Student: The binder covers a surface formed by two helical stretches and neighbouring loops on an IclR family transcriptional regulator from Microbacteriaceae.

The target is: MATPDPRQRLEILDKANAVVTALEGGELTASEIAERLDEPVSSVYRLIRTLLQLDWVMHGSTRGAYRLGLRMLAAGSAFFDTLDMRALFSPILMGMRDRTMLTVYLCLPSGLNATCIERLAGHGVRSLDMTLGSSMPLVSGGAPVAILAAMPDRETSEVLRRLDPPPEHRRLVESKIAAYRERGFVTTDGDVTRGVGGVAVPIFDHHGRVVAGLSVGGLRDDVIGREDLVEMVIGAGRECSELLGWAPEPDGVPAHEAQRGSARG

The starting minibinder is: DDDDERRRERRRLLRRFTRLFFRQVRRFERLGGDDEEDDARRPALERQFRRAQIAYLHSGDPAAQAALRLLIFLMAALAARRAR

Co-folded model of the target and the binder:
């Protein structure tokens, strides 16, 4: 009974992952996949044959093209069904969408990125900022930057160091972090999508650690300068945090202020 | 209108139960200890509490409400045991 070389097994999985990753943007032919992976086309066909059998990949809409298979849909759906946070916050998120008619986003940090785990569509705007399941670096957008800003200073600095954004972008993010620490929310104004504004806040667990970001987005004129919207988003973030067991100091000190105070003393 | 009032009351009560439960979780965590069974019990109670929160929030089920109360008591008992 011969077993494969451990390095060979890891290599095959890395290549399978690369195929899946390449197909996340749309359908590709085997030749296009081979080019992206820097692999011989024959090797790609062998991978695809197995991936087709596993339903990780399926034939595309045109001859010779491939796309992500229905196994990926099933896996993603099962994953989303186990997200207690999504189910717990649902009435708060739906209430915000219904009252504002803006798009509501819930994001979780994942490494150096934030992944959208809930998106409730509003009116009048194509959703170009984030789609369900998509990821964005923590230095971009509203909810990701709110998560970044609410981390302890050491972790915020480490994320900035690892992502190493261009100097102008770094300065913009740092100004948003400072604004968050002063005012308790993050704003965006064309940061991701021209003409689209947003308001975002972090969500904290019972240890006071940021575990998610919540945002609303829509046409710039429906978002920017609206103090009522800001108050609503801050209130929703607080409600979500309270459902996770977050408790302000006696007298209701906001989590972002409490976490900063804790870090200093 | 009556449905809206019931939902608002559920949310208020759920926030109160959650505050009570996590007060005991924080007490347990602050006390420290090296009992492996107790350390495993706390996350299990948290998972059960989360599931009861979701069930109560979405349906108002009296059984879920009773579960929330029981879990608050069980977490308090666990924290009290650690205090010894």
């Amino acid at each position: 009974m011969a077993t494969p070389d451990p390095r060979q097994r890891l290599e095959i999985l890395d290549k399978a992952n690369a195929v899946v990753t390449a197909l996340e943007g749309g359908e590709l032919t085997a030749s296009e996949i081979a080019e992206r992976l820097d692999e011989p086309v024959s090797s790609v066909y062998r991978l695809i044959r197995t991936l087709l059998q596993l339903d990780w990949v399926m034939h595309g809409s045109t001859r010779g093209a491939y796309r992500l298979g229905l196994r990926m849909l099933a896996a993603g759906s099962a994953f989303f069904d186990t997200l207690d946070m999504r189910a717990l916050f649902s009435p708060i998120l739906m209430g915000m969408r219904d009252r504002t008619m803006l798009t509501v986003y819930l994001c979780l940090p994942s490494g150096l990125n934030a992944t959208c785990i809930e998106r409730l569509a509003g009116h009048g705007v194509r959703s170009l900022d984030m789609t369900l399941g998509s990821s964005m670096p923590l230095v971009s957008g509203g909810a990701p930057v709110a998560i970044l800003a609410a981390m302890p200073d050491r972790e915020t600095s480490e994320v900035l160091r690892r992502l190493d954004p261009p100097p102008e972008h770094r300065r913009l993010v740092e100004s948003k972090i400072a604004a968050y620490r002063e005012r308790g929310f993050v704003t965006t104004d064309g940061d991701v999508t021209r003409g689209v504004g947003g308001v975002a806040v972090p969500i904290f667990d019972h240890h006071g650690r940021v575990v998610a970001g919540l945002s609303v987005g829509g046409l710039r004129d429906d978002v920017i300068g609206r103090e009522d919207l800001v108050e609503m988003v801050i209130g929703a973030g607080r409600e979500c945090s309270e459902l996770l067991g977050w408790a302000p100091e006696p007298d209701g000190v906001p989590a972002h202020e409490a976490q900063r105070g804790s870090a200093r003393g | 209108d009556d449905d809206d009032e019931r939902r608002r009351e559920r949310r208020r009560l759920l926030r109160r139960f959650t505050r009570l439960f996590f007060r005991q979780v924080r007490r347990f965590e602050r006390l420290g200890g090296d009992d492996e069974e107790d350390d495993a019990r706390r996350p299990a109670l948290e998972r059960q509490f989360r599931r009861a929160q979701i069930a109560y929030l979405h349906s108002g089920d009296p059984a879920a409400q009773a579960a929330l109360r029981l879990l608050i008591f069980l977490m308090a008992a666990l924290a009290a045991r650690r205090a010894r």

Tutor: One target stretch runs from Asp84 to Ile92, the other from Glu239 to Leu244, and the loops supply His206, His207 and Gly245. The binder meets them with its first two helices. All structures and outcomes here are computed, not measured.

Student: In binder helix 1, Arg19 grazes target Glu242, and Arg26 hydrogen-bonds to the backbone of target Gly245. Is Arg19Lys with Arg26Ala likely to strengthen binding?

Tutor: No, it is probably neutral. Neither new residue keeps a steady contact, so that hydrogen bond seems dispensable. The starting design remains the parent, our best so far.

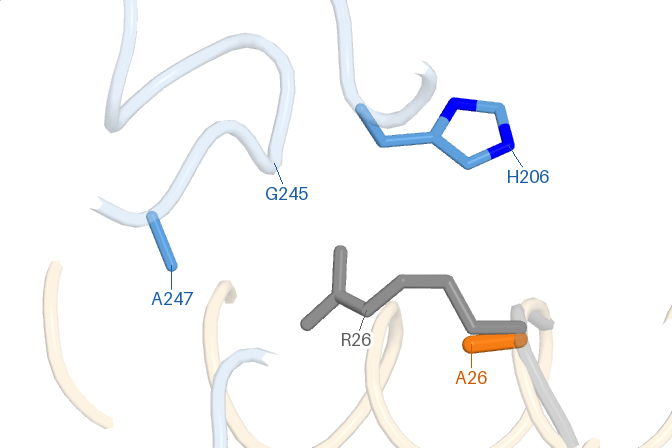
Arg26Ala near target His206, Gly245 and Ala247, with the old side chain gray, the new one orange and target residues blue. These views use one predicted model apiece and draw its polar contacts as dashes; only those that persist from model to model count as bonds in the text.

Student: Arg15 brushes target Glu239 and Glu242, while Ile54, in helix 2, rests against target Asp84, Ala87 and Leu88. What is the expected affinity change for Arg15Asp with Ile54Leu?

Tutor: A large decrease, with no reliable placement on the target. Aspartate may be repelled by the glutamates, or leucine's different branching may fit poorly.

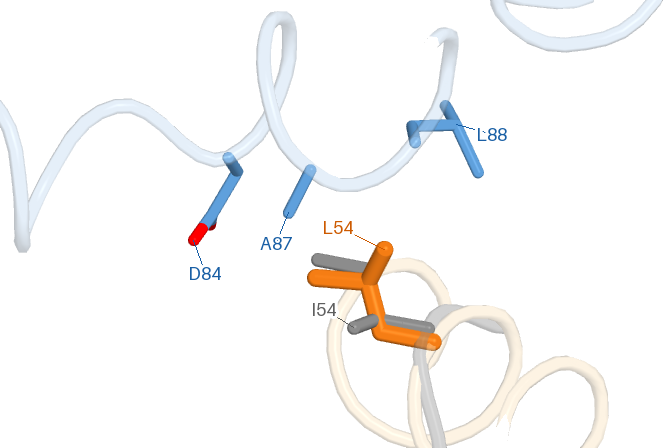
Ile54Leu overlaid on the parent's pose, beside target Asp84, Ala87 and Leu88.

Student: Phe22 lies against target His206, Leu244 and Gly245, and Glu29 hydrogen-bonds to target His206 and His207. How would you classify Phe22Asn with Glu29Met?

Tutor: Predicted binding is greatly decreased, and the pose becomes uncertain. Losing either the ring's broad packing surface or the glutamate's hydrogen bonds could explain it.

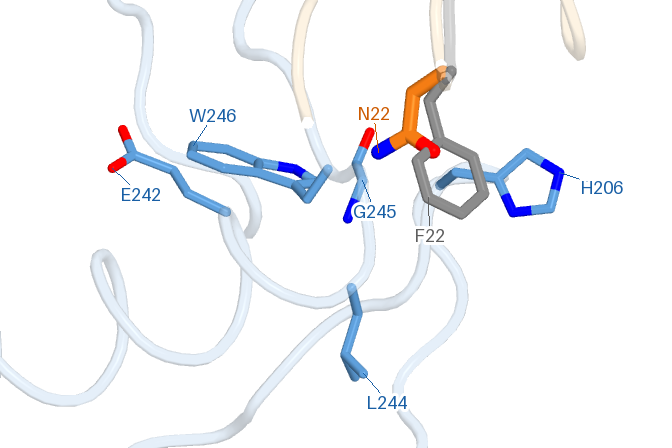
Phe22Asn overlaid on the parent's pose, near target His206, Leu244 and Gly245.

Student: Glu9, in helix 1, has no steady partner, and Leu57, in helix 2, touches target Pro91. Is Glu9Arg with Leu57Met likely to strengthen binding?

Tutor: Yes, likely by a lot, and this variant becomes the parent. Arg9 makes no steady contact, but Met57 reaches both Pro91 and Ile92 on the target. Its longer, flexible chain may suit that nonpolar patch, though neither change is tested alone.

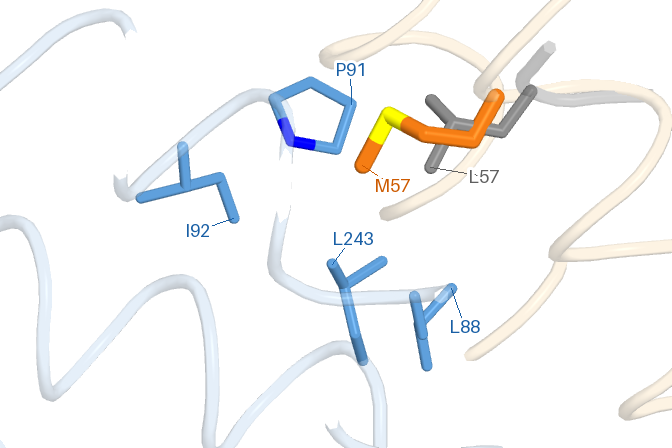
Leu57Met beside target Leu88, Pro91, Ile92 and Leu243.

Student: What is expected from Ile54Ala with Met57Leu, which alters two residues lying along the target's Asp84 to Ile92 stretch?

Tutor: A large drop in predicted affinity. Ala54 keeps only target Leu88, and Leu57 only Pro91. Binder His58 loses its backbone bond to target Ala87, and binder Arg15 its salt bridge to target Glu239. Thinner packing probably contributes, despite a new bridge from binder Arg51 to target Asp84.

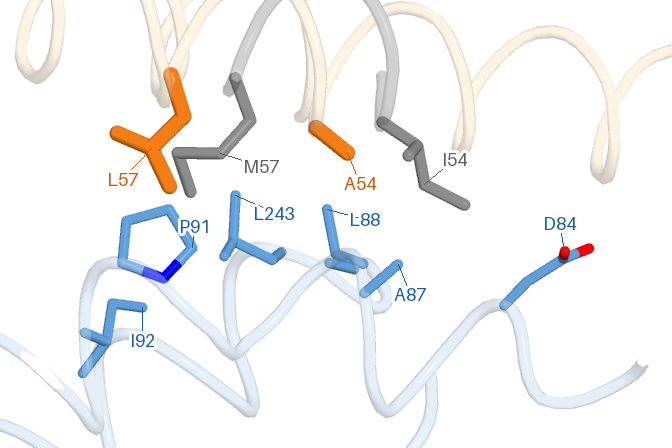
Met57Leu and Ile54Ala facing target Asp84, Ala87, Leu88, Pro91 and Ile92.

Student: How would you classify Phe22Leu with Ile54Gln, replacing the ring on target His206 and the isoleucine on target Leu88?

Tutor: Modelled binding is sharply decreased, with no dependable pose. Leucine offers less surface than the ring, and glutamine puts a polar group against nonpolar neighbours. Either could be responsible.

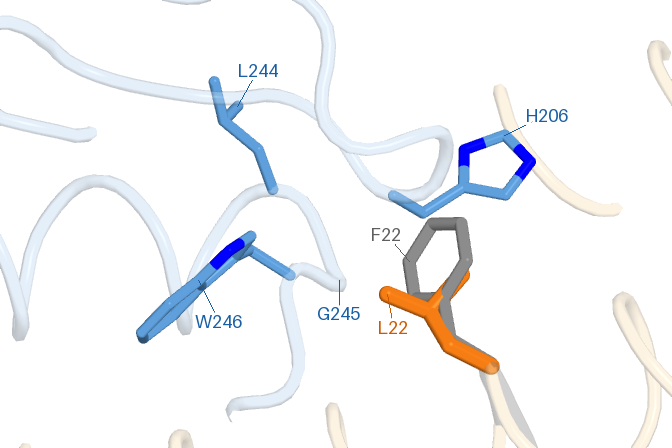
Phe22Leu overlaid on the parent's pose, near target His206, Leu244 and Gly245.

Student: Thr18 sits against target Leu243, and Arg50 against target Asp84. Is Thr18Asn with Arg50Lys likely to strengthen binding?

Tutor: No, it probably weakens it greatly, and the binder finds no clear position. Asparagine lacks threonine's methyl group, which may suit Leu243, while lysine keeps arginine's charge but not its shape.

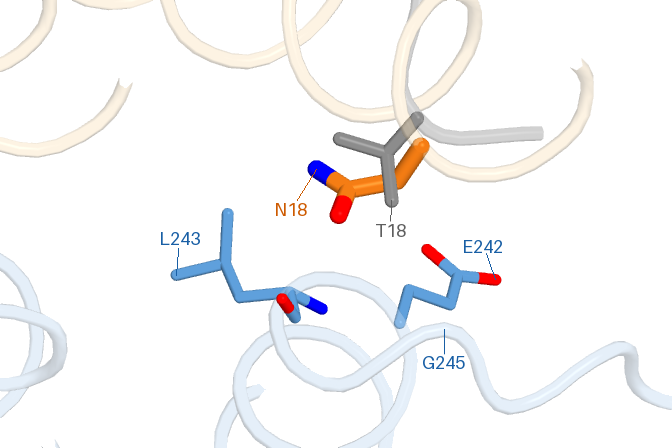
Thr18Asn near target Glu242, Leu243 and Gly245.

Student: Phe22 and Val25 both lean on target His206. What is the expected affinity change for Phe22Leu with Val25Ile?

Tutor: A large decrease, without a trustworthy pose. Both replacements are hydrophobic, which suggests that shape matters beside this loop.

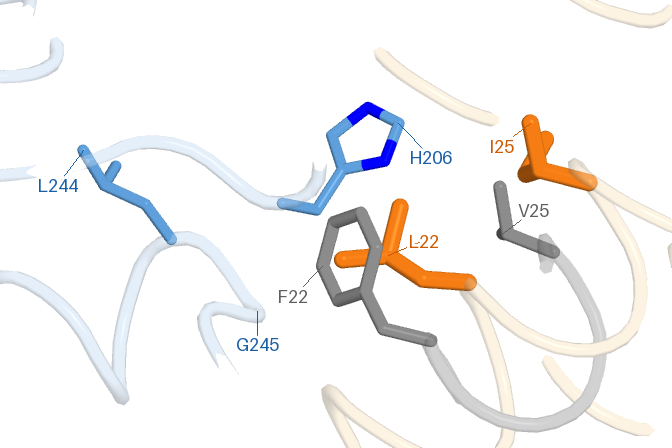
Phe22Leu and Val25Ile beside target His206, Leu244 and Gly245.

Student: Gln53 touches target Leu88 and hydrogen-bonds to the backbone of target Leu243. Met75, in helix 3, has no steady contact. How does Gln53Arg with Met75Ile fare?

Tutor: Predicted binding is much decreased, and placement is uncertain. Glutamine links the two target stretches, and a longer, charged arginine may not fit there. The helix 3 change could also disturb the binder's fold.

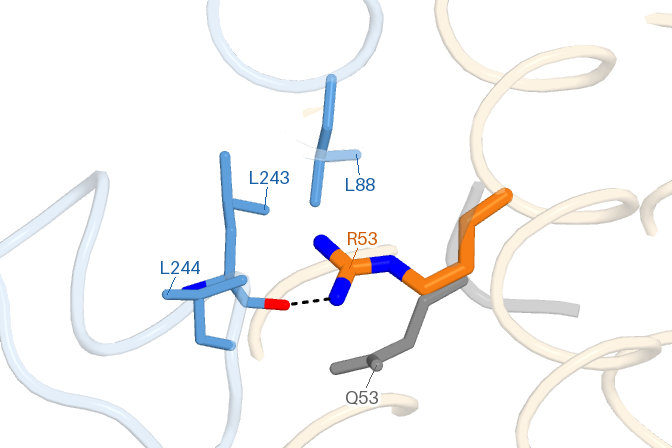
Gln53Arg near target Leu88, Leu243 and Leu244.

Student: Leu14 meets target Leu243, and Ile54 covers target Asp84, Ala87 and Leu88. Is Leu14Met with Ile54Ala likely to strengthen binding?

Tutor: No, it probably weakens it severely, leaving no convincing pose. Alanine may leave a gap. Every replacement of Ile54 has fared badly, though always alongside another change.

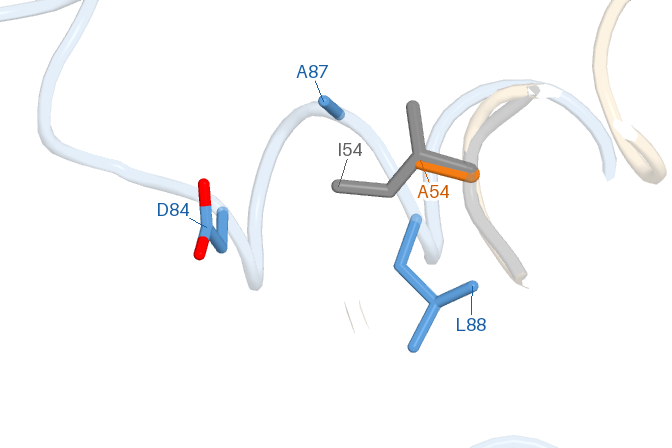
Ile54Ala overlaid on the parent's pose, beside target Asp84, Ala87 and Leu88.

Student: Arg8, in helix 1, has no steady partner, and Glu46, in helix 2, skims target His206. What is expected from Arg8Leu with Glu46Met?

Tutor: An increase in predicted affinity, making this the parent. Leu8 has no steady partner either, and Met46 still only skims His206. Binder Arg15 loses its bridge to target Glu239, and binder Val25 its contact with His206. The contacts don't explain the gain.

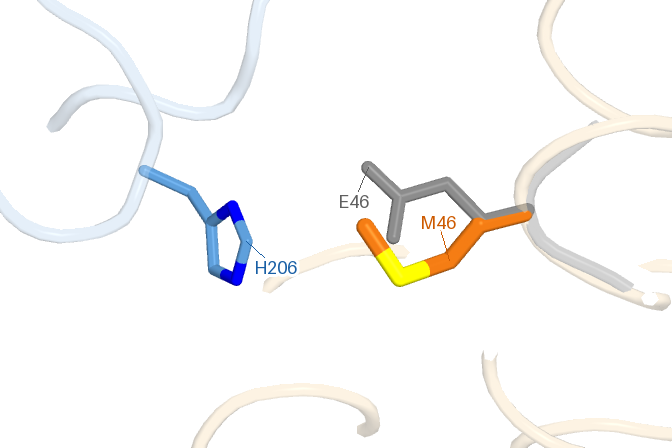
Glu46Met beside target His206.

Student: Neither Phe17 in helix 1 nor Arg42 in helix 2 steadily touches the target. How would you classify Phe17Leu with Arg42His?

Tutor: Computed binding is increased, and both changes pass into the parent. Neither new residue engages the target, so the benefit may be indirect, perhaps through how the helices sit together.

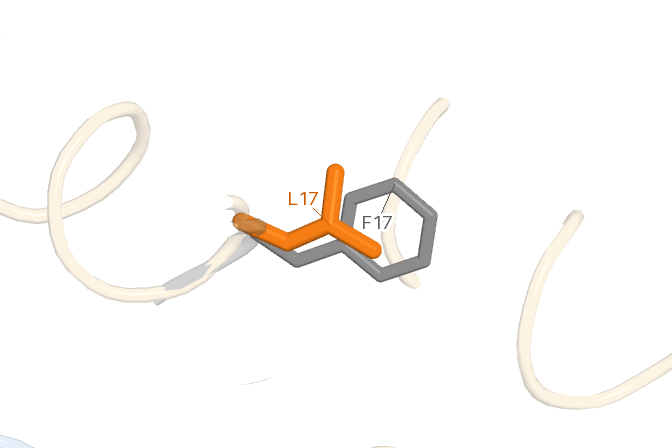
Phe17Leu, with no target residue close enough to draw.

Student: Arg26 and Gln53 bond to the target backbone at Gly245 and Leu243, respectively. Is Arg26Tyr with Gln53Ser likely to strengthen binding?

Tutor: No, it probably weakens it. Tyr26 bonds to the backbones of target His206 and Gly245 and touches Val253, and binder Arg30 gains a bond to target Gly252. But Ser53 loses the Leu243 bond and scarcely reaches target Leu88, which may outweigh those additions.

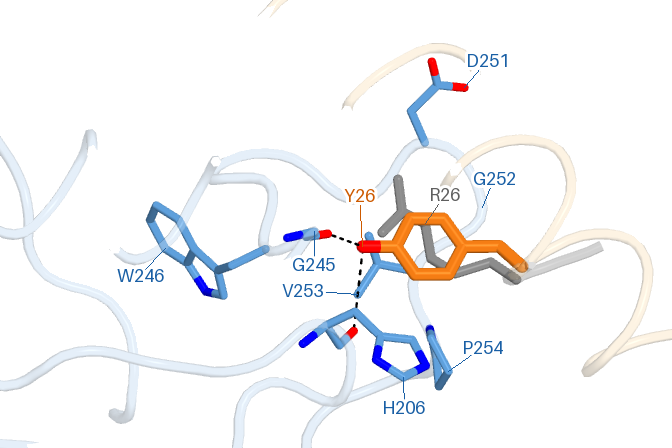
Arg26Tyr near target His206, Gly245, Gly252 and Val253.

Student: Glu36 in helix 2 and Arg81 in helix 3 lack steady target contacts. What affinity change is expected for Glu36Pro with Arg81Ala?

Tutor: None to speak of, so the parent stays. The new residues also make no lasting contact, which probably explains it.

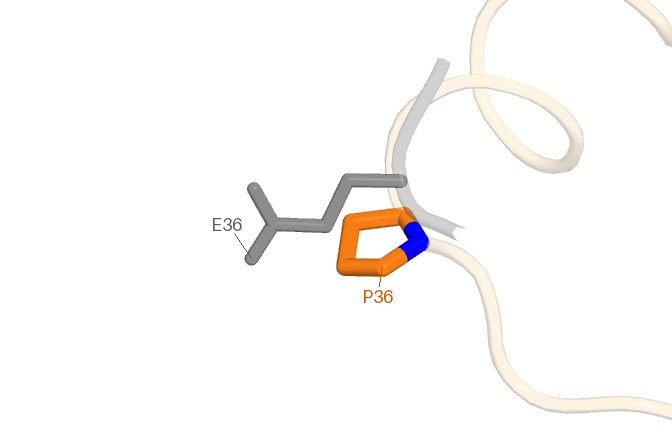
Glu36Pro, with no target residue near enough to show.

Student: How would you classify Phe22Leu with Arg23Tyr? The ring spans target His206, Leu244 and Gly245, while Arg23 has no steady partner.

Tutor: Predicted binding is greatly decreased. Leu22 keeps His206 and Gly245 but loses Leu244, and Tyr23 finds no partner. Binder Arg15 gains contacts with target Glu239, Glu242 and Leu243 without compensating. The missing ring is the likeliest cause, given the other variants at position 22.

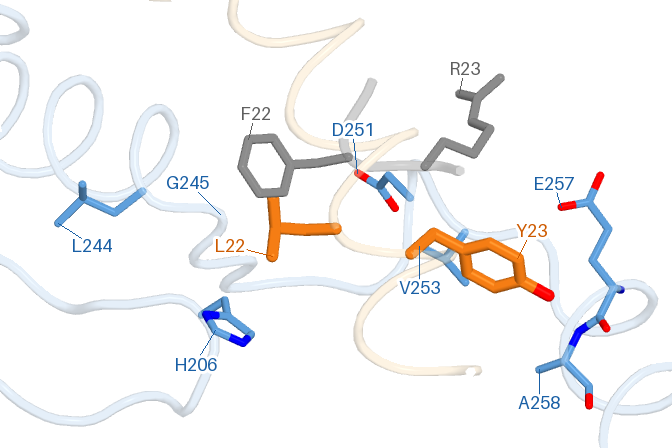
Phe22Leu and Arg23Tyr near target His206, Leu244, Gly245 and Val253.

Student: Is Arg26His with Arg50Ile likely to strengthen binding? These arginines contact target Gly245 and Asp84, respectively.

Tutor: No, it probably weakens it. His26 bonds to the backbone of target His206 instead, and Ile50 still touches Asp84. Binder Arg51 gains a bridge to Asp84, while binder Arg15 loses its packing against target Glu239. A nonpolar residue may suit the aspartate poorly, but the cause is unclear.

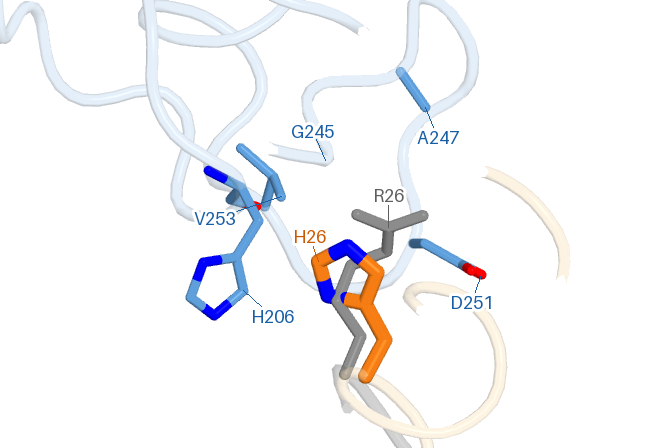
Arg26His near target His206, Gly245 and Val253.

Student: Which design comes out best overall?

Tutor: The one carrying Glu9Arg, Leu57Met, Arg8Leu, Glu46Met, Phe17Leu and Arg42His. It is predicted to bind far better than the start, with a confidently modelled interface.

Its sequence is: DDDDERRLRRRRLLRRLTRLFFRQVRRFERLGGDDEEDDARHPALMRQFRRAQIAYMHSGDPAAQAALRLLIFLMAALAARRAR

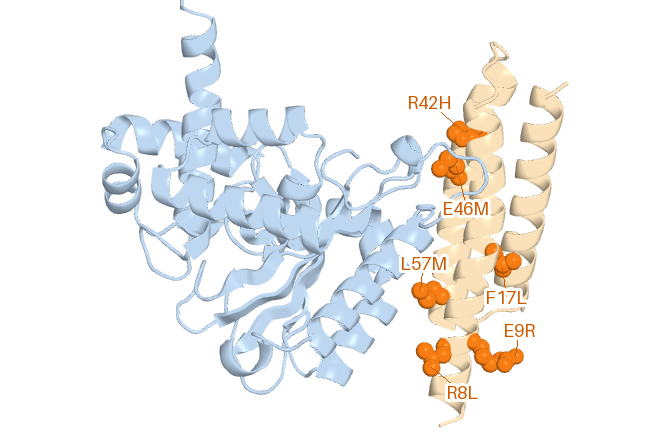
The final complex, with the target pale blue, the binder pale orange and side chains that differ from the start as orange spheres.

Student: What does this target want from a binder?

Tutor: The predictions favor closely fitted nonpolar packing: aromatic Phe22 against target His206, Leu244 and Gly245, branched Ile54 against target Ala87 and Leu88, and long Met57 across target Pro91 and Ile92. Binder Leu14 and Thr18 cover target Leu243, whose backbone bonds to the amide of binder Gln53.

Around that core, they favor keeping binder Arg11, Arg15 and Arg50 near the target's acidic residues, and the hydrogen bonds from binder Glu29 and His58 to target His206 and Ala87. Avoid shrinking or reshaping positions 22, 53 and 54, or counting on extra loop contacts from position 26. Because the changes come in pairs, each single-residue preference remains an inference.